A binder for this site on an AlpA family phage regulatory protein from Burkholderiales faces a mixed chemical problem. Nonpolar side chains on helices and loops lie among serines and charged groups, and covering the oily patches risks cutting their polar neighbors off from water.

Target sequence: MKAVVRIKDIASTPNKTGILPVSPATVWRWVRDGKFPQPFKLSAGVTAWHAADIEQFIAASSAASA

Starting nanobody (VHH): EVQLVESGGGLVQPGGSLRLSCAASGFTFSDSIMSWVRQAPGKGLEWVSYILGNGGYSNYADSVKGRFTISRDNSKNTLYLQMNSLRAEDTASYYCARLEFGPSPSVVWGQGTLVTVSS

Co-folded model of the target and the binder:
């Protein structure tokens, strides 16, 4: 996994499978609602996440109490 | 109905190996991110490993990296954990977990299988 990832790497569309089996809209809704790691600006107009944050999200979700 | 049933646990000496299995039903297994988590006696849950639905990427907790291998057989709806070079600190109940993606991420676990590493 690249050290920095973008929405096209994380989310899935009918034409491309990303890290998570959810749409870009779902990822952005999770960010808005505080349920997903907050992104940062890599450059003007370019939003990204650290890959480590995505991996921690998956790990923490797996061990979270239901 | 989502069901996850773990098996393959038992007693093993340090340095030994075990392979855990998790039989899955009630959902599209090939689309799901699957994980193993464990709980040592008297301790909280510890994430061990996850694997993406197509099996193309997996990762591990630092404590097991290089010793444990997660895999899946989507034709059999089965998740595996190959555990090598087992240590006393690996003693735990091991749970198969499926990440569910609704309005919020959530998880379903199986009943667990006990692994005891003792001389």

All structures and binding effects here come from computational prediction, and none is measured. Numbering runs sequentially along each chain, not by an antibody scheme. Every swap is in the binder, whose three binding loops are CDR1, CDR2 and CDR3. Each mutant is compared with the baseline, the best design up to that point.

L99 in CDR3 rests against target I58, S61 and S62. What does L99R do?

Prediction: The mutant ranks lower than the starting design and is set aside. It has no reliable bound pose, so its contacts are unknown, but a long, charged arginine probably suits this stretch of helix less well than a nonpolar leucine.

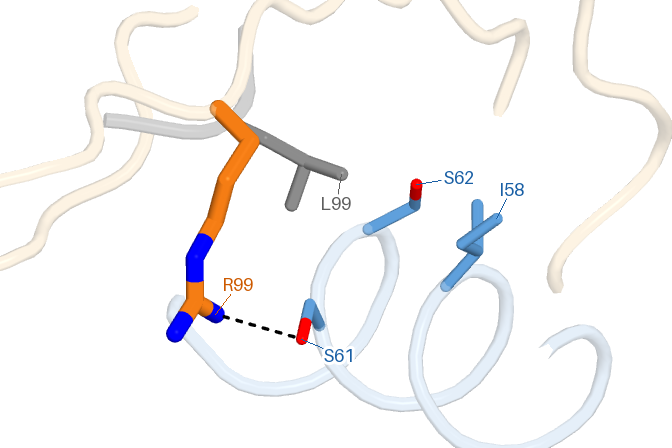
L99R with target I58, S61 and S62; in close-ups the old side chain is gray, the new one orange and target residues blue. Only one of the repeated predictions is pictured each time, with dashes for its possible hydrogen bonds; some don't hold up in repeat predictions, and the text doesn't count them.

V107 in CDR3 only grazes target S61, S62, A64 and A66. How does the smaller side chain of V107A fare?

Prediction: The modelled interaction gets stronger, and V107A joins the baseline. A107 forms backbone-to-backbone hydrogen bonds with target S61 and A64 and sits against target S62, while binder S106 now reaches target A66. Removing the valine's branches seems to let the two main chains approach and pair.

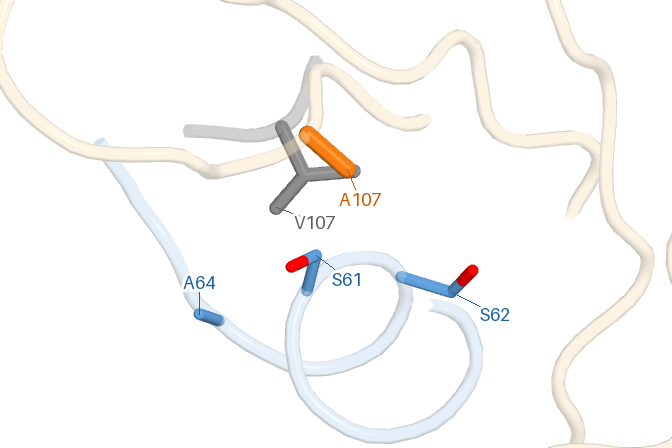
V107A with target S61, S62 and A64.

Next door in CDR3, S106 touches only target A66. What follows from S106H?

Prediction: This mutant scores far above the baseline and replaces it. The histidine lies along target A64, S65 and A66. Its flat ring likely gives the target's C-terminal tail a broader surface to rest on than serine can.

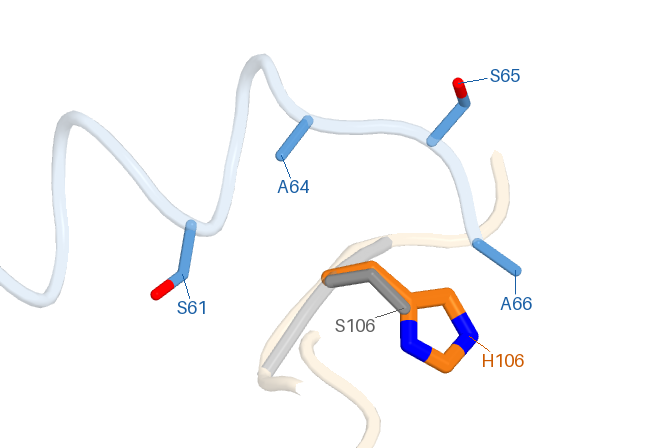
S106H beside target S61, A64, S65 and A66.

The ring of Y50 in CDR2 lies against target E55 and I58. What is the effect of Y50L?

Prediction: The mutant is predicted to bind more weakly, so tyrosine stays. Leucine keeps the contact with target I58 but loses E55, suggesting that it can serve only the nonpolar half of this patch.

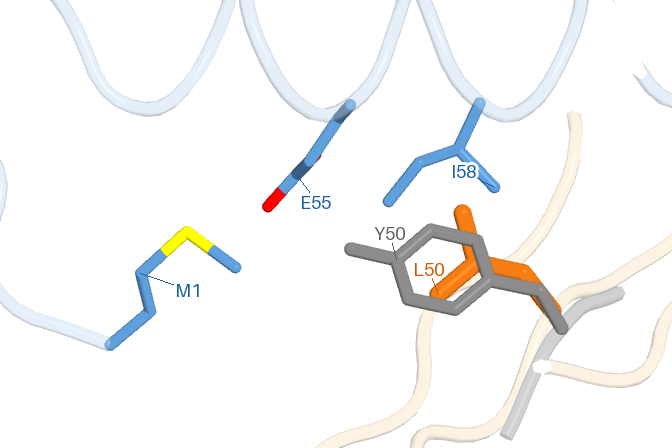
Y50L with target M1, E55 and I58.

In CDR3, P105 meets target W30 and F57, and H106 covers target A64 through A66. What happens with P105I and H106S together?

Prediction: The pair is computed to be strongly unfavorable and is dropped. I105 touches target F57 and S61 but not W30, and S106 has no lasting contact. Other contacts rearrange: binder F101 gains target L20, for example, while binder A107 loses its backbone bond to target S61. Undoing the earlier histidine gain probably contributes, though the proline's share cannot be separated.

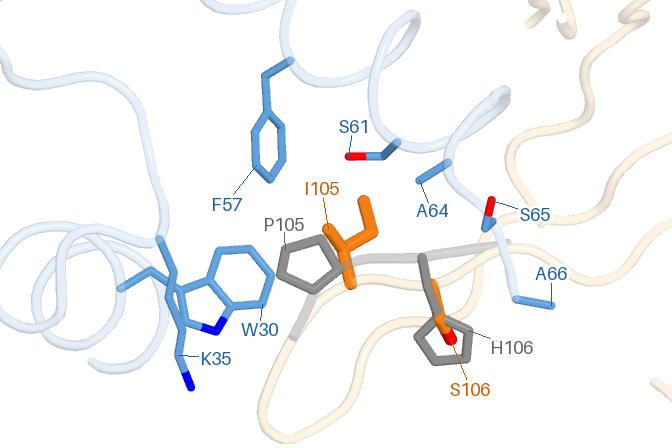
P105I and H106S with target W30, F57, S61 and A64 through A66.

Binder L99 contacts target I58, S61 and S62, while P105 leans on target W30 and F57. How does CDR3 respond to L99Y plus P105H?

Prediction: The mutant ranks far lower, leaving the baseline as it is. No dependable pose emerges. Two aromatic rings may crowd the loop where it meets the target's helices, but neither swap can be blamed individually.

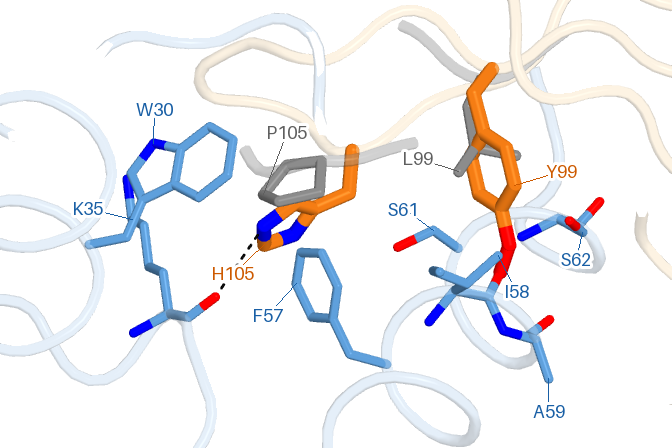
L99Y and P105H with target W30, F57, I58, S61 and S62.

Neither N54 nor G55 in CDR2 makes steady contact with the target. What comes of N54T with G55D?

Prediction: The mutant is predicted to bind more tightly, and both swaps are carried forward. T54 now touches target T17, while D55 finds no regular partner. Threonine's methyl group may extend the packing onto this target loop, although the gain belongs to the pair.

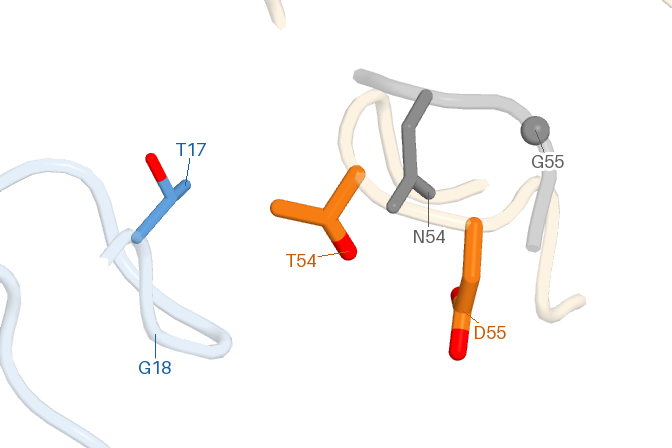
N54T and G55D near target T17 and G18.

D31 in CDR1 has no consistent partner on the target. What does removing its charge through D31T do?

Prediction: The mutant ranks about level with the baseline and is not adopted. Threonine makes no steady contact either, which fits a position outside the interface.

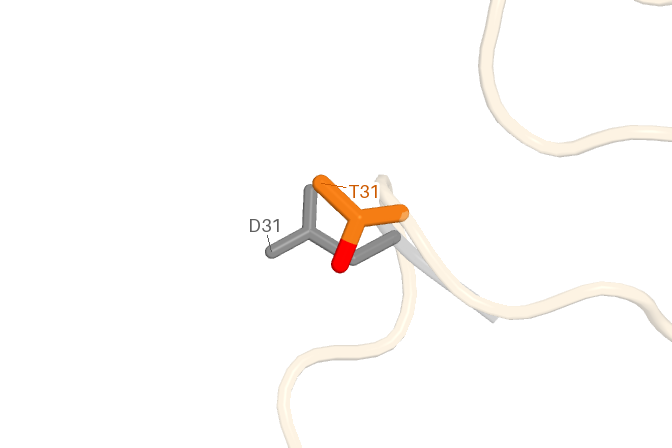
D31T, with no target residue close enough to draw.

S35 in CDR1 hydrogen-bonds to target S62. Y57 in CDR2 touches target M1 and E55 and hydrogen-bonds to the latter. How do S35D and Y57Q fare together?

Prediction: They score far below the baseline, and neither is kept. The binder cannot be placed with confidence. Burying an aspartate's charge could be costly, as could losing the tyrosine ring, but both explanations are conjecture.

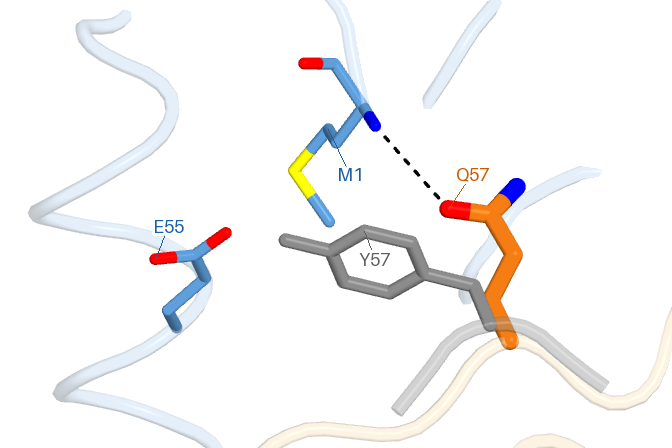
Y57Q with target M1 and E55.

In the current baseline, Y50 of CDR2 touches target E55 and I58 and also hydrogen-bonds to E55, while H106 of CDR3 lines the target's tail. What about Y50I with H106I?

Prediction: The combination is computed to be highly unfavorable and is discarded. Its pose is too uncertain to read contacts from. Isoleucine offers neither a flat ring nor a side-chain hydrogen bond, which may matter at either position or both.

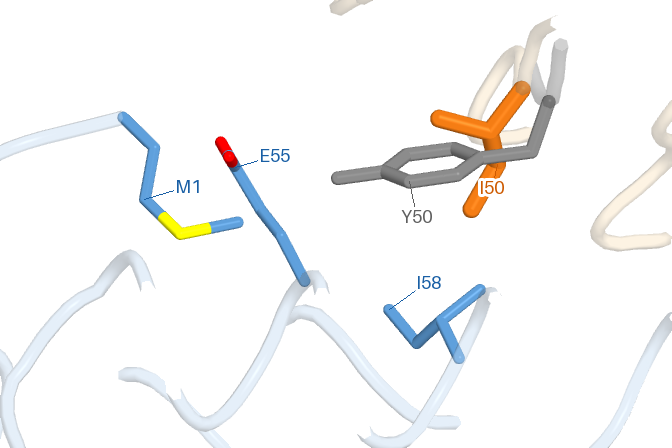
Y50I beside target M1, E55 and I58.

N59 in CDR2 touches and hydrogen-bonds to target E55, and P105 in CDR3 sits against target W30 and F57. What results from N59D plus P105F?

Prediction: The modelled interaction gets much weaker, so the baseline stands. D59 puts a negative charge close to target E55, and binder Y57 stops packing against that glutamate. F105 keeps both aromatic partners and adds target K35, but binder S104 loses its hydrogen bond to that lysine. Repulsion between the carboxylates is a plausible cause, though the bulky phenylalanine may contribute.

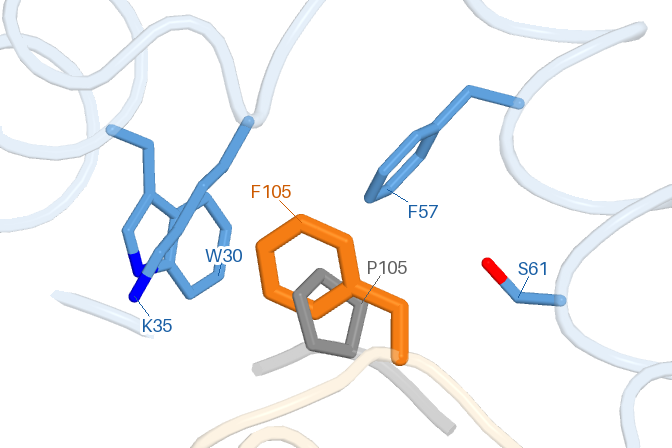
P105F with target W30, K35, F57 and S61.

Within CDR3, G102 has no stable target contact, and S104 hydrogen-bonds to target K35. Where do G102R and S104G leave the design?

Prediction: The mutant ranks higher and becomes the baseline. Neither new residue touches the target steadily. Binder F101 gains target L20, but binder P103 loses its backbone bond to target K35, and H106 loses target A64. These contacts do not readily explain the gain; a change in loop shape is one possibility.

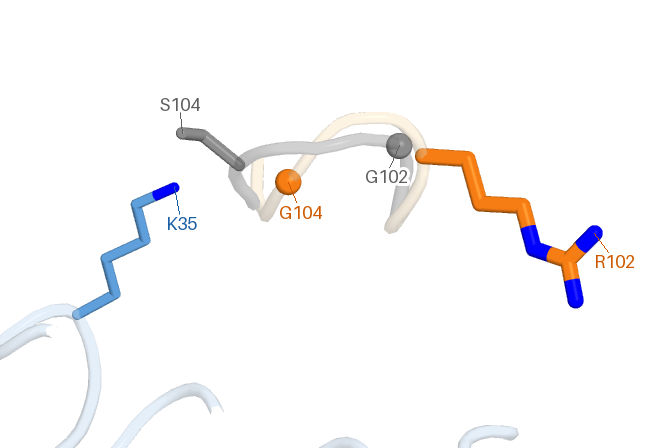
G102R and S104G near target K35.

A97, at the base of CDR3, just brushes target S62. What does the larger side chain of A97H bring?

Prediction: This mutant scores far below the baseline, and alanine is retained. H97 presses on target S62 and hydrogen-bonds to target S65, and binder F101 and W109 gain packing. However, target S62 loses its hydrogen bond with binder S35 and its contact with binder V37, and the bond from binder Y50 to target E55 disappears. The ring appears to wedge into an already fitted region, disturbing more than it adds.

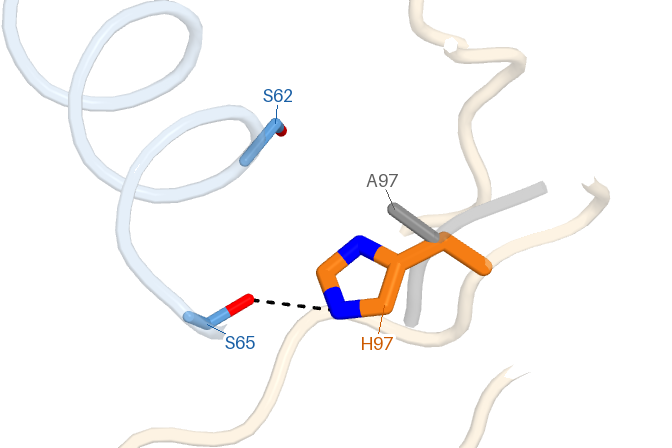
A97H with target S62 and S65.

Y50 in CDR2 spans target I58 and E55, hydrogen-bonding to the glutamate. How does Y50V compare?

Prediction: Weaker binding is predicted, and the swap is not kept. Like leucine before it, valine touches target I58 alone. Both results suggest that tyrosine's reach and hydroxyl are useful for engaging E55.

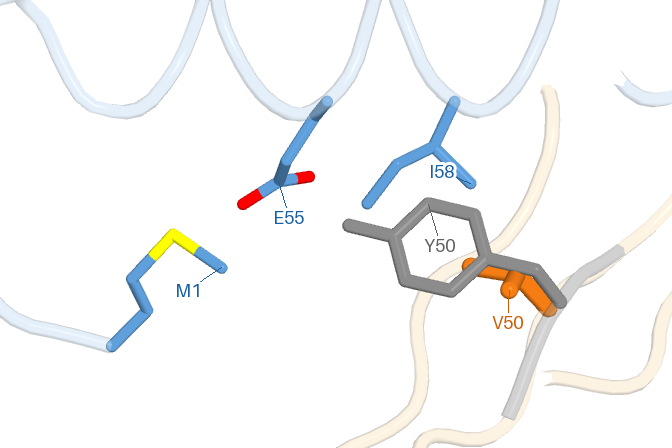
Y50V near target M1, E55 and I58.

F101 in CDR3 nestles among target L20, P21, V22 and W30. What happens with F101L?

Prediction: The modelled interaction becomes far weaker, so phenylalanine remains. Leucine still meets target P21, V22 and W30 but misses L20, and binder L99 loses contact with target S62. Being nonpolar is apparently not enough here: the broad aromatic ring probably fills the patch better and helps position the rest of CDR3.

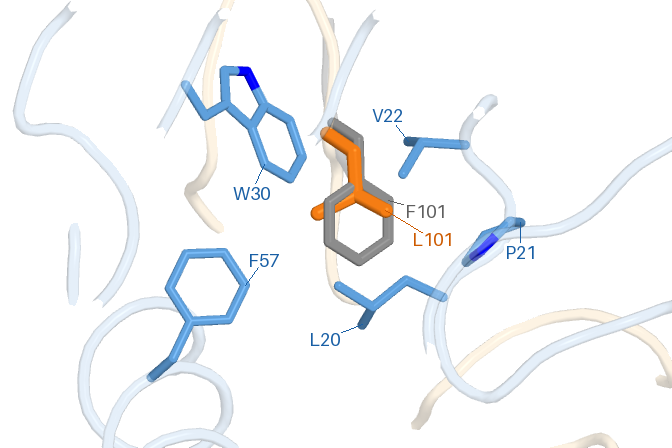
F101L with target L20, P21, V22, W30 and F57.

T54 in CDR2 rests on target T17. What is the effect of removing its methyl group with T54S?

Prediction: Computed binding is essentially unchanged, and the baseline keeps threonine. Serine only skims target T17 and G18. Packing by the methyl group therefore seems to matter little, a caution against crediting it for the earlier gain from N54T with G55D.

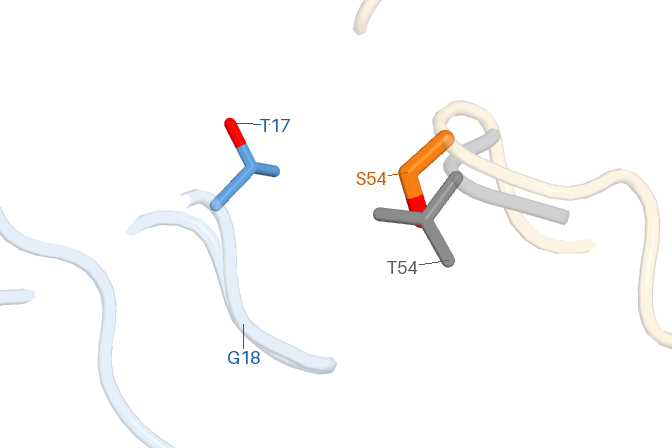
T54S beside target T17 and G18.

Binder Y57 in CDR2 touches target M1 and E55 and hydrogen-bonds to E55, while H106 in CDR3 touches target S65 and A66. What do Y57F and H106R do together?

Prediction: The mutant is predicted to bind much more weakly and is set aside. The new phenylalanine keeps only target M1, the arginine keeps only target A66, and binder Y50 also loses its hydrogen bond to target E55. Poorer bonding around the glutamate and thinner coverage of the tail could each be responsible.

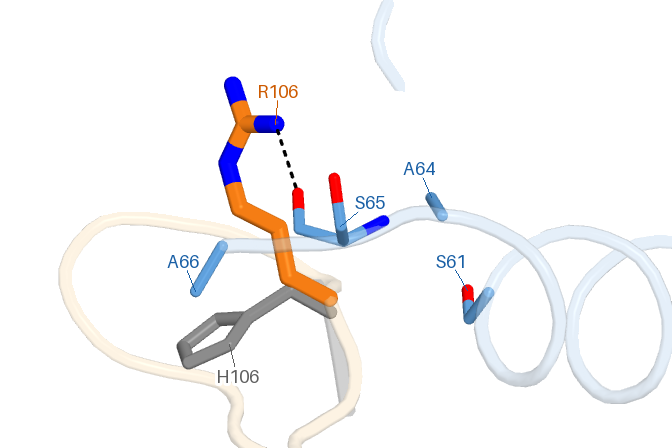
H106R with target S61, A64, S65 and A66.

L52 in CDR2 sits against target I19. How does the design fare with its isomer, in L52I?

Prediction: It ranks lower, and leucine stays. Isoleucine makes only glancing contact with target I19 and I58. The two side chains are the same size, so branching nearer the backbone likely spoils the fit.

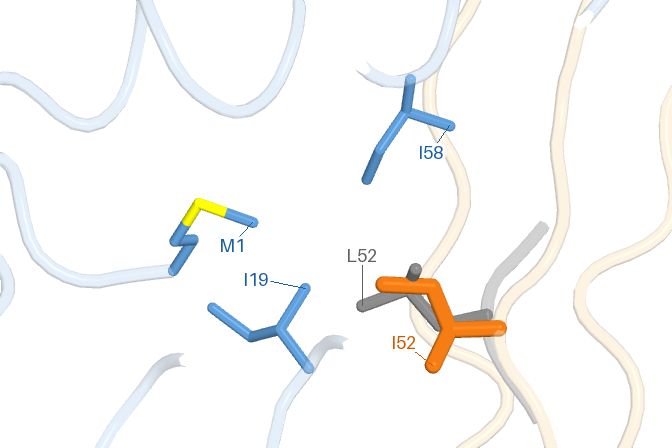
L52I with target M1, I19 and I58.

What if that same CDR2 leucine, in contact with target I19, is shortened by L52A?

Prediction: The swap is computed to be very unfavorable and is not adopted. No trustworthy pose results. Alanine is presumably too short to reach target I19, which, together with the isoleucine result, suggests that both length and shape count here.

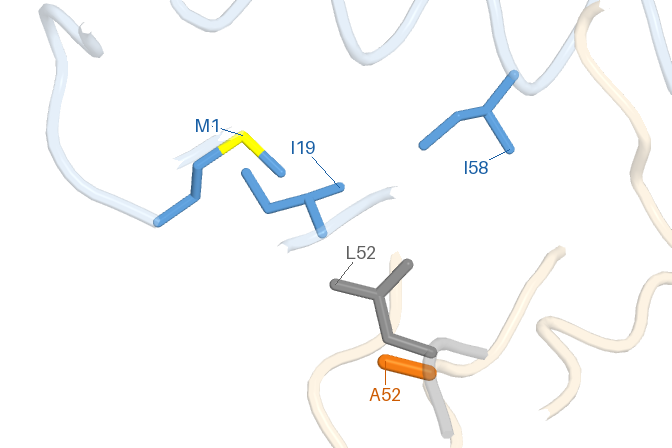
L52A laid onto the earlier design's pose, with target M1, I19 and I58.

The best design overall carries N54T, G55D, G102R, S104G, S106H and V107A. It ranks far higher than the start, and its interface is predicted with confidence.

Final sequence: EVQLVESGGGLVQPGGSLRLSCAASGFTFSDSIMSWVRQAPGKGLEWVSYILGTDGYSNYADSVKGRFTISRDNSKNTLYLQMNSLRAEDTASYYCARLEFRPGPHAVWGQGTLVTVSS

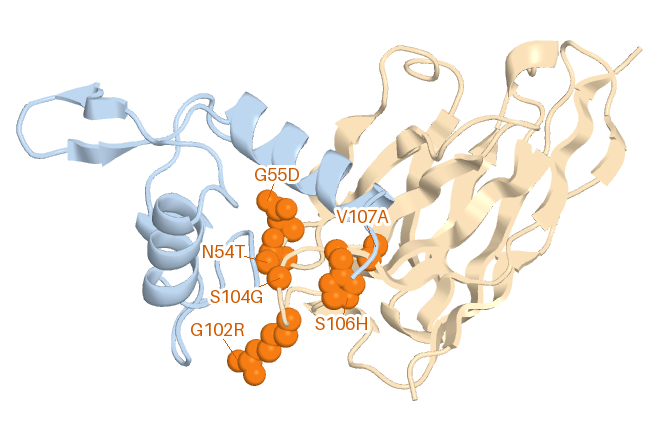
The final complex, with the target pale blue, the binder pale orange and side chains that differ from the start as orange spheres.

Against this target, the predictions favor a close fit along the end of the last helix and the tail. A small alanine at binder position 107 allows backbone pairing with target S61 and A64, and histidine at 106 covers target S65 and A66. These are the gains traceable to single swaps; those at 54 and 55 and at 102 and 104 are supported only as pairs.

On the nonpolar surface, the favored binder residues are an aromatic F101 against target L20, P21, V22 and W30, a leucine at 52 against target I19, and a leucine at 99 against target I58. Around target E55, they are the neutral hydrogen-bond donors Y50, Y57 and N59, of which only Y50 is tested alone. Binder S35 and P105 also look worth keeping, on the evidence of paired swaps. Framework residues V37, L45, W47 and W109 complete the modelled interface but are untested.

The predictions argue against bulk at binder position 97, arginine at 99, aliphatic replacements for the rings at 50 and 101, a shorter or differently branched side chain at 52, and probably a negative charge beside target E55.